Antibody Fv variants against dodecin

An arginine sits on a strand of the bacterial protein dodecin, putting a long, positively charged side chain among valines, an isoleucine and nearby glutamates. The site around it, which takes in neighboring strands, part of a helix and a loop, is the target of the antibody Fv described here. All structures and all changes in binding come from computation, and none has been measured.

Dodecin sequence: MHATNANKHQDVIRIVASSTKSFDDAVRNGISQILQGPHHDNLRFTNYEVVGFQGTIKHDDNKCEVMLFQVVMEAAGDHIQQPT

Starting Fv: VH: EVQLLESGGGLVQPGGSLRLSCAASGFTVSSNDMSWVRQAPGKGLEWVSSIYYNGGYTYYADSVKGRFTISRDNSKNTLYLQMNSLRAEDTAVYYCAREEDELNWWKQEDPVWGQGTTVTVSS VL: QAVLTQPASLSASPGASASLTCTLRSGINVGNYYIYWYQQKPGSPPQYLLRYFLDLNKQQGSGVPSRFSGSKDASANAGILLISGLQSEDEADYYCMISNQSHYVFGGGTKLTVL

The two are predicted to dock like this:
Amino acid sequence: MHATNANKHQDVIRIVASSTKSFDDAVRNGISQILQGPHHDNLRFTNYEVVGFQGTIKHDDNKCEVMLFQVVMEAAGDHIQQPT
Amino acid sequence: EVQLLESGGGLVQPGGSLRLSCAASGFTVSSNDMSWVRQAPGKGLEWVSSIYYNGGYTYYADSVKGRFTISRDNSKNTLYLQMNSLRAEDTAVYYCAREEDELNWWKQEDPVWGQGTTVTVSS
Amino acid sequence: QAVLTQPASLSASPGASASLTCTLRSGINVGNYYIYWYQQKPGSPPQYLLRYFLDLNKQQGSGVPSRFSGSKDASANAGILLISGLQSEDEADYYCMISNQSHYVFGGGTKLTVL
Repeated sequence: MHATNANKHQDVIRIVASSTKSFDDAVRNGISQILQGPHHDNLRFTNYEVVGFQGTIKHDDNKCEVMLFQVVMEAAGDHIQQPT
Repeated sequence: EVQLLESGGGLVQPGGSLRLSCAASGFTVSSNDMSWVRQAPGKGLEWVSSIYYNGGYTYYADSVKGRFTISRDNSKNTLYLQMNSLRAEDTAVYYCAREEDELNWWKQEDPVWGQGTTVTVSS
Repeated sequence: QAVLTQPASLSASPGASASLTCTLRSGINVGNYYIYWYQQKPGSPPQYLLRYFLDLNKQQGSGVPSRFSGSKDASANAGILLISGLQSEDEADYYCMISNQSHYVFGGGTKLTVL
């Protein structure tokens, strides 16, 4: 996970995000949540990787539907450098 | 059974230091996101700090940045909060907490909180 | 603007129902979060009650009576804790919370008085 560029000033955070619509929408929700979390002042995010897909199934008699789409993401960011 | 037990609270003068401990049993601290939350007398709950499971990345509330350090010791299965440059407004009951694992949310588990340890910063 | 807003107080009669609201700030969609609820009585630590995302994605805390339930009002952008059949021991402070990347955000709390 962190071996490739762990010593290159990038930090990785875990984001778990959900949508009732799709996995794509769950990804967008996860990225948008960065601004509402604690890291956006210290990190400038550049990349992400989806490391898991999961969700909830509603199973009725002859019908089986996805009720919740959930992604587990790792987002990578550079430390924000302050002007001198 | 899953338990968290805080210790290390006490009376300290402004500018002093304390280290809080949170001993965990029934699960592995290094495999979980862990947090500290505090409550000042007569006030609401305030998040203080968290440490991520994935390599120990940490972050802090603005009110404690630069003064507090969250850490863990995996050999002792213990979470720590080092509190330096203490101020009167840091007076609170301090709780450690573990969220339910979001990867296993279908297991219907409670989030886990300790009973708290009291820190009083007073002259 | 606070991220989570709760009314400071609420009163209700024994046997009635109380509906406690937790409103999220504009720009934060209630539909994207589990809303956690905690009860706190004077001199005691907070006690976890339940969390709610959708009717099929919820969890009742261990030992928490079924008269405590969660829901959401999407039009108000709010989580709701419903306490039915109010008893005198339900008089307490109630906090809502969301977790974003293990960053807890708490509401200011509602003091429920059972008259």

Numbering runs sequentially along each chain and follows no antibody scheme. Binder residues are marked VH or VL, and all other numbered residues belong to dodecin. Each design is made from, and compared with, the parent sequence, meaning the best one so far.

The first design, VH E102D, shortens a CDR-H3 glutamate that rests against Val16 and makes a backbone hydrogen bond to Gln54. Incorporating it is predicted to reduce affinity. The variant has no reliable pose, but aspartate keeps the charge, so lost reach is a plausible cause.

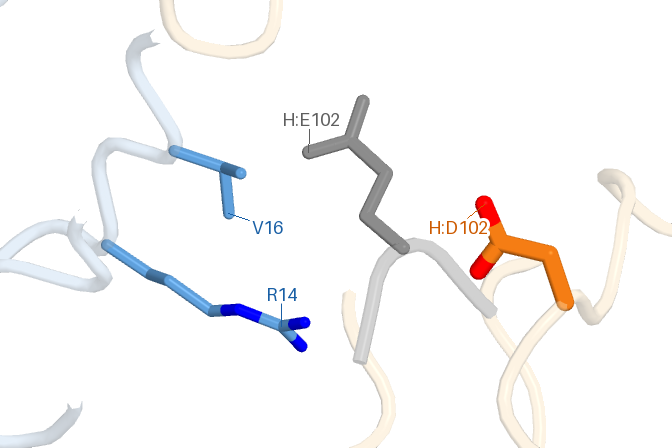
VH E102D is overlaid on the parent pose near Arg14 and Val16, with the old side chain gray, the new one orange and target residues blue. In every panel, a dashed line is a polar contact in that particular model; a bond that most other predictions lack is treated as absent in the text.

In CDR-L1, VL Tyr33 lies against Gln33 of the target helix and hydrogen bonds to Gln36. The substitution here is VL Y33H, and modelled binding worsens. The histidine's contacts are uncertain, though its smaller ring may be unable to serve both glutamines.

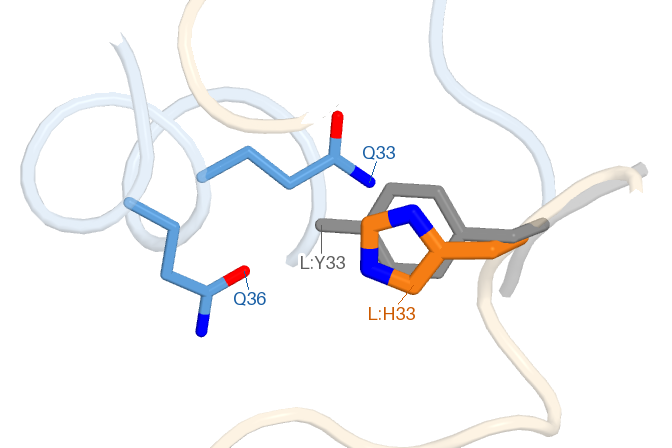
VL Y33H is overlaid on the parent pose beside target Gln33 and Gln36.

VH E102L changes the glutamate touching Val16 and Gln54, while VL N57T replaces an asparagine that touches and hydrogen bonds to Thr56. Put simply, the pair is expected to make the Fv stick less tightly. No dependable pose emerges, and the cost cannot be assigned to either substitution. The starting Fv remains the parent sequence.

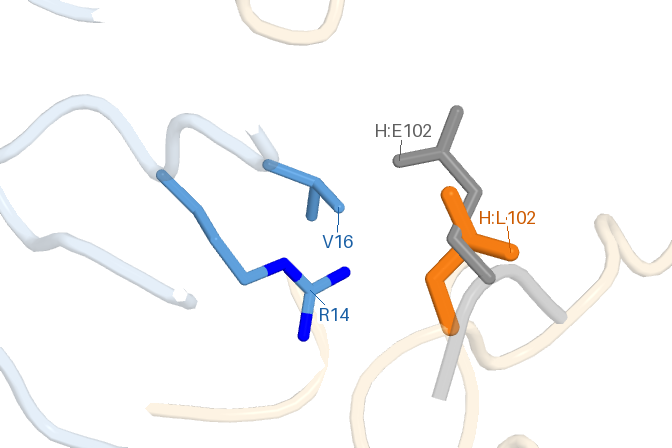
VH E102L is shown with Arg14 and Val16.

VH Y52F removes the hydroxyl from a CDR-H2 tyrosine touching Ile13, and VL L56F enlarges a CDR-L2 leucine touching Lys58 and Met67. Set against the parent sequence, this variant is a far stronger predicted binder, and both substitutions are carried forward. VH Phe52 lies against Arg14, while VL Phe56 covers Met67 and Leu68 and makes a backbone hydrogen bond to Thr56. Elsewhere, VH Asn54 gains hydrogen bonds to Arg14 and Glu74, VH Tyr59 meets Val12, and VH Trp105 leaves Thr56. Better coverage of a hydrophobic patch and a resettled CDR-H2 could both contribute, but neither substitution is tested alone.

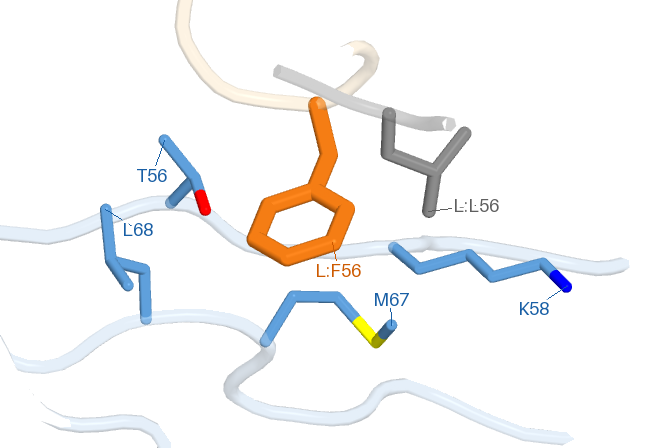
VL L56F is shown with Thr56, Lys58, Met67 and Leu68.

VL F56E puts a charge in place of that ring on Met67 and Leu68, and VL S102E replaces a CDR-L3 serine hydrogen bonded to the backbone of Arg14. The computed verdict is strongly destabilizing for binding. The complex cannot be modelled with confidence. A carboxylate probably suits the hydrophobic patch poorly, and glutamate may be too long for the serine's place, so either could be responsible.

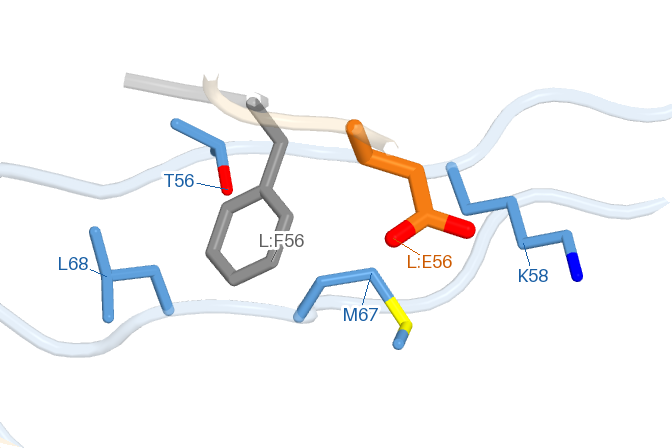
VL F56E appears beside Thr56, Lys58, Met67 and Leu68.

VL Q101N shortens a CDR-L3 glutamine that nestles against Ile13 and Ile34, hydrogen bonds to the backbone of target Gln33, and bonds through its own backbone to His39. Incorporating it is predicted to reduce affinity sharply. The new contacts are unknown, but the amide is retained, which suggests that its distance from the main chain matters.

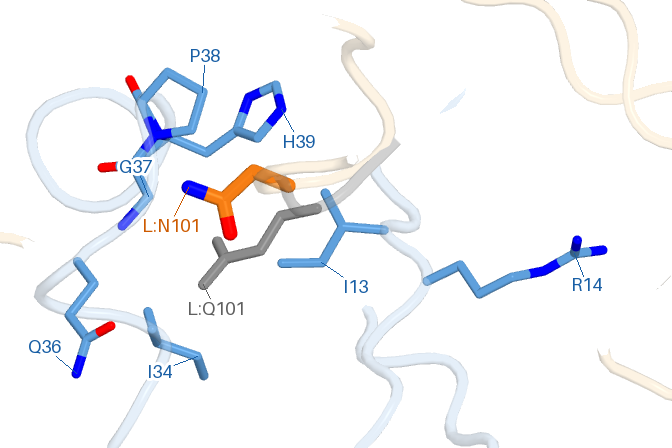
VL Q101N is overlaid on the parent pose among Ile13, Ile34, Gln36 and His39.

VH Tyr57 in CDR-H2 leans on Val12. With the substitution VH Y57F, modelled binding worsens greatly, and no trustworthy pose is found. Only the hydroxyl is removed, hinting at a role for the polar tip that the Val12 contact does not explain.

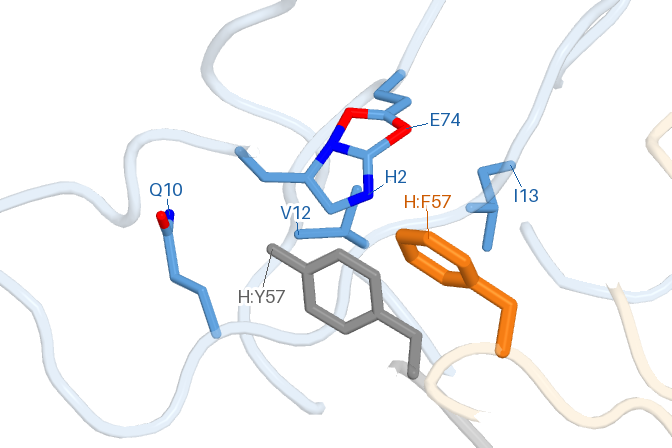
VH Y57F is shown with His2, Gln10, Val12, Ile13 and Glu74.

VL N29G alters a CDR-L1 residue whose backbone hydrogen bonds to Gln36, and VL Q101F replaces the glutamine between Ile13 and the helix. Together they are expected to make the Fv stick far less tightly. Its placement is uncertain. Glycine may loosen the loop, and phenylalanine cannot supply the glutamine's side-chain hydrogen bond, but the two effects are not separated.

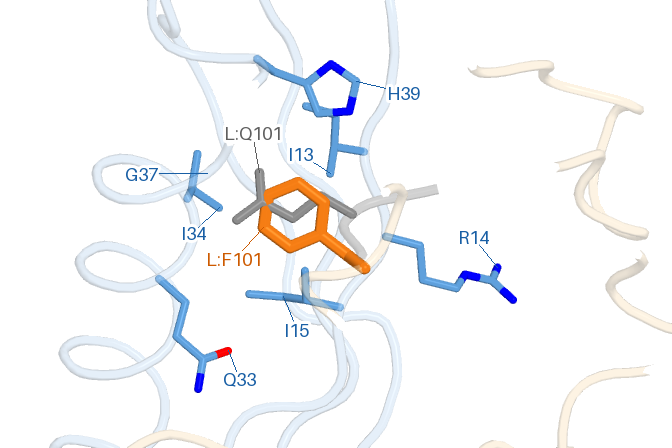
VL Q101F is shown among target Ile13, Gln33, Ile34 and His39.

VH Y59L replaces a tyrosine that touches Val12 and hydrogen bonds to its backbone, while VL F53Y adds a hydroxyl to a ring resting on Ser18 and Leu68. This variant is a much weaker predicted binder than the parent sequence, with no reliable pose. Leucine cannot make the tyrosine's hydrogen bond, and the added hydroxyl may crowd its neighbors. Either or both could account for the loss.

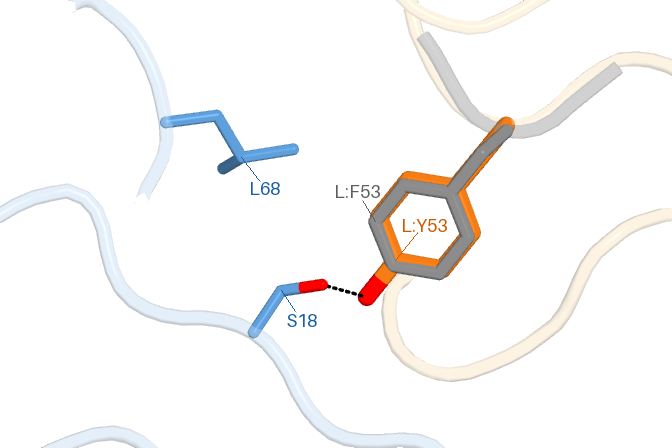
VL F53Y appears beside Ser18 and Leu68.

VH N54H changes the CDR-H2 asparagine that hydrogen bonds to Arg14 and Glu74. The computed verdict is stabilizing for binding, and this design becomes the parent sequence. VH His54 keeps a hydrogen bond to Glu74 and now touches Val51, although the bond to Arg14 goes and VH Tyr59 no longer presses on Val12. The ring probably helps by offering both a polar nitrogen to the glutamate and a flat surface to the valine.

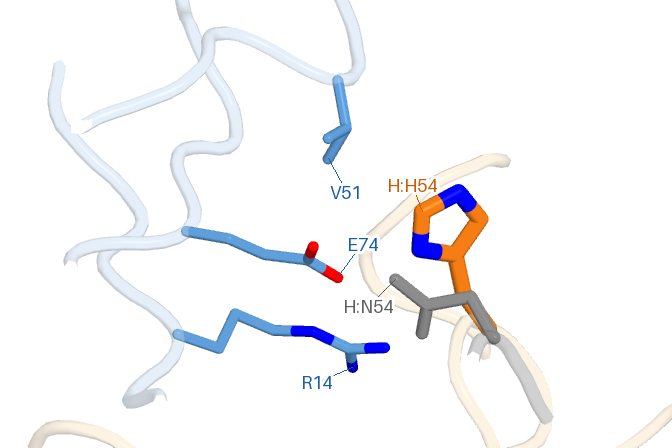
VH N54H is shown with Arg14, Val51 and Glu74.

VL N100G removes a CDR-L3 side chain that only grazes Gln36, Gly37 and Pro38. Incorporating it is predicted to reduce affinity greatly. The glycine just brushes Arg14, VL Asn32 loses its hydrogen bond to Gln36, and VL Phe56 shifts from Thr56 and Leu68 toward Lys58, while VH Tyr59 regains its packing with Val12. Such scattered changes suggest that a more flexible loop alters how the whole Fv sits.

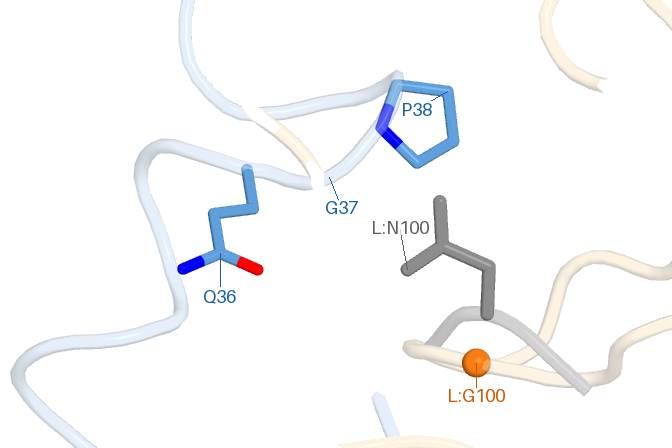
VL N100G is shown with Gln36, Gly37 and Pro38.

Another substitution of the tyrosine on Val12 is VH Y57R, and here modelled binding worsens. The arginine still touches Val12, and VL Ser102 gains a backbone-to-backbone hydrogen bond with Arg14, but VH His54 loses its bond to Glu74. That loss may explain the cost. Taken with VH Y57F, the result suggests that this position prefers a ring and a polar tip together.

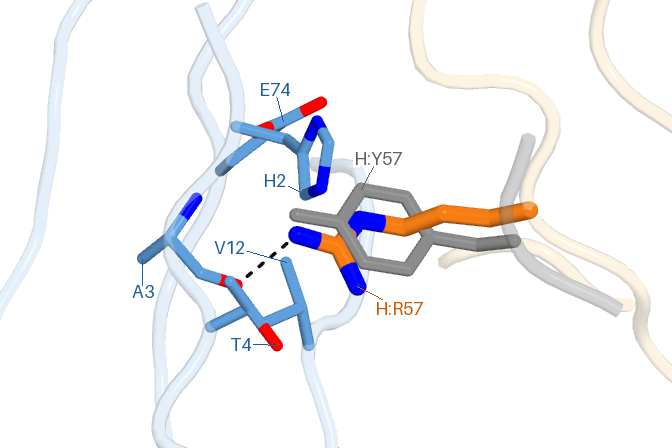
VH Y57R is shown with His2, Ala3, Thr4, Val12 and Glu74.

The next design combines VH Y57R, at the Val12 contact, with VH G55R, at a glycine that has no lasting contact with dodecin. Put simply, the Fv is expected to stick about as tightly as before, and the parent sequence stays. VH Arg55 forms salt bridges with Glu49 and Glu74, and VH Arg57 touches Val12 and also pairs with Glu74. VH Trp105 gains a hydrogen bond to Gln70, while VH His54 again loses its bond to Glu74. Since VH Y57R alone is unfavorable, VH G55R appears to compensate.

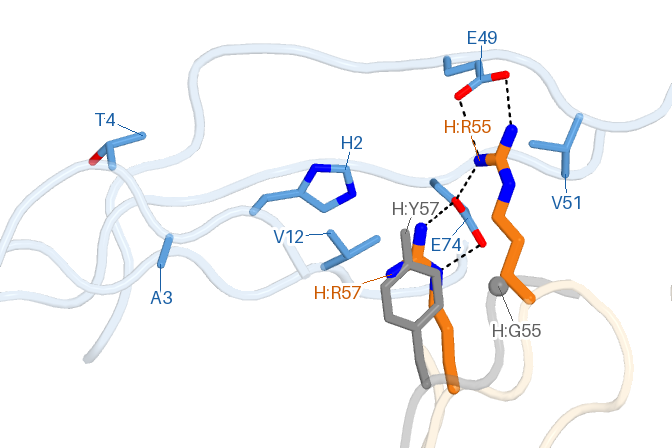
VH Y57R and VH G55R are shown near Val12, Glu49, Val51 and Glu74.

VH G55R, at the same unengaged glycine, is also paired with VH W105T, which replaces a CDR-H3 tryptophan lying on Val16. Set against the parent sequence, this variant is a stronger predicted binder, and both substitutions are kept. VH Arg55 again bridges Glu49 and Glu74, and VH Thr105 makes a backbone hydrogen bond to Gln54. VH Tyr57 gains contact with Glu74, while VH Leu103 leaves Val51. Charge pairing is a likely contributor, but the threonine's own effect is unknown.

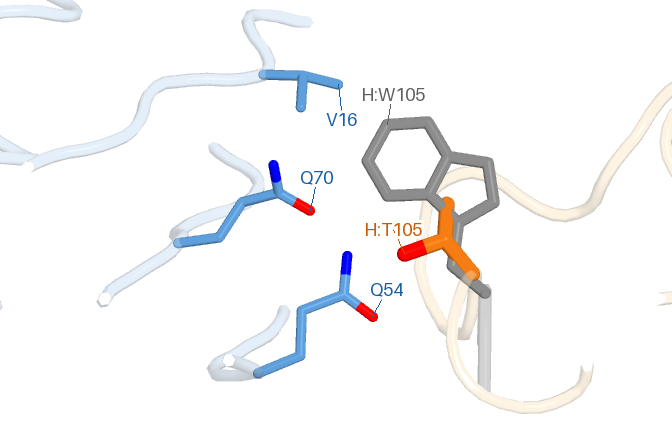
VH W105T appears beside Val16, Gln54 and Gln70.

VH D33N neutralizes a CDR-H1 aspartate that forms a salt bridge with Arg14. The computed verdict is strongly destabilizing for binding. The asparagine hardly reaches Arg14, and VH Thr105 loses its backbone bond to Gln54. VH Asp101 takes up a salt bridge with Arg14, VH Leu103 returns to Val51, and VL Asn32 bonds to target Gln33, yet these do not make up the difference. As the side chain's size scarcely changes, negative charge at this particular spot is probably what counts.

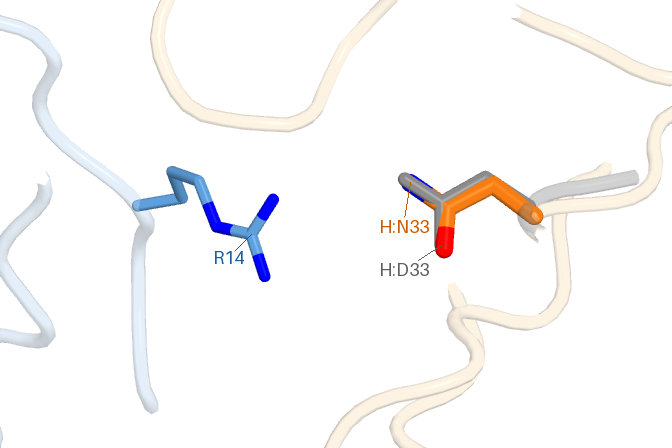
VH D33N is shown with Arg14.

The best design overall carries VH Y52F, N54H, G55R and W105T together with VL L56F. It is predicted to bind far better than the starting Fv, and its interface is modelled with confidence.

Final Fv: VH: EVQLLESGGGLVQPGGSLRLSCAASGFTVSSNDMSWVRQAPGKGLEWVSSIFYHRGYTYYADSVKGRFTISRDNSKNTLYLQMNSLRAEDTAVYYCAREEDELNTWKQEDPVWGQGTTVTVSS VL: QAVLTQPASLSASPGASASLTCTLRSGINVGNYYIYWYQQKPGSPPQYLLRYFLDFNKQQGSGVPSRFSGSKDASANAGILLISGLQSEDEADYYCMISNQSHYVFGGGTKLTVL

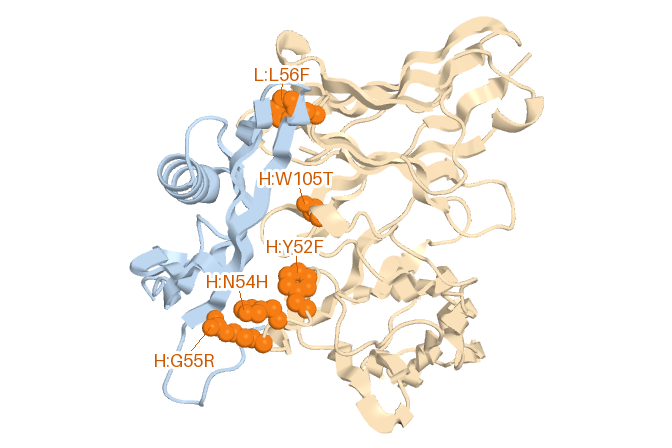
The final complex is shown with dodecin pale blue, the Fv pale orange and side chains that differ from the start as orange spheres.

The predictions favor a binder that matches the charges on dodecin's strands. Arg14 is met by aspartate at VH 33, glutamate at VH 102 and phenylalanine at VH 52. The acidic pair Glu49 and Glu74 suits arginine at VH 55, with histidine at VH 54 spanning Glu74 and Val51. Tyrosines at VH 57 and VH 59 line Val12, and phenylalanines at VL 53 and VL 56 cover the patch around Leu68. Near the helix and its adjoining loop, the preferred residues are tyrosine at VL 33, asparagine at VL 100 and glutamine at VL 101. The preferences at VH 52, VH 59, VL 53 and VL 56 rest on paired substitutions and are less certain.

The predictions argue against neutralizing VH Asp33, shortening VH Glu102 or VL Gln101, stripping the hydroxyl from VH Tyr57, and putting glycine at VL 100, however light that position's contacts look. More tentatively, they also disfavor an acidic side chain against Met67 and Leu68.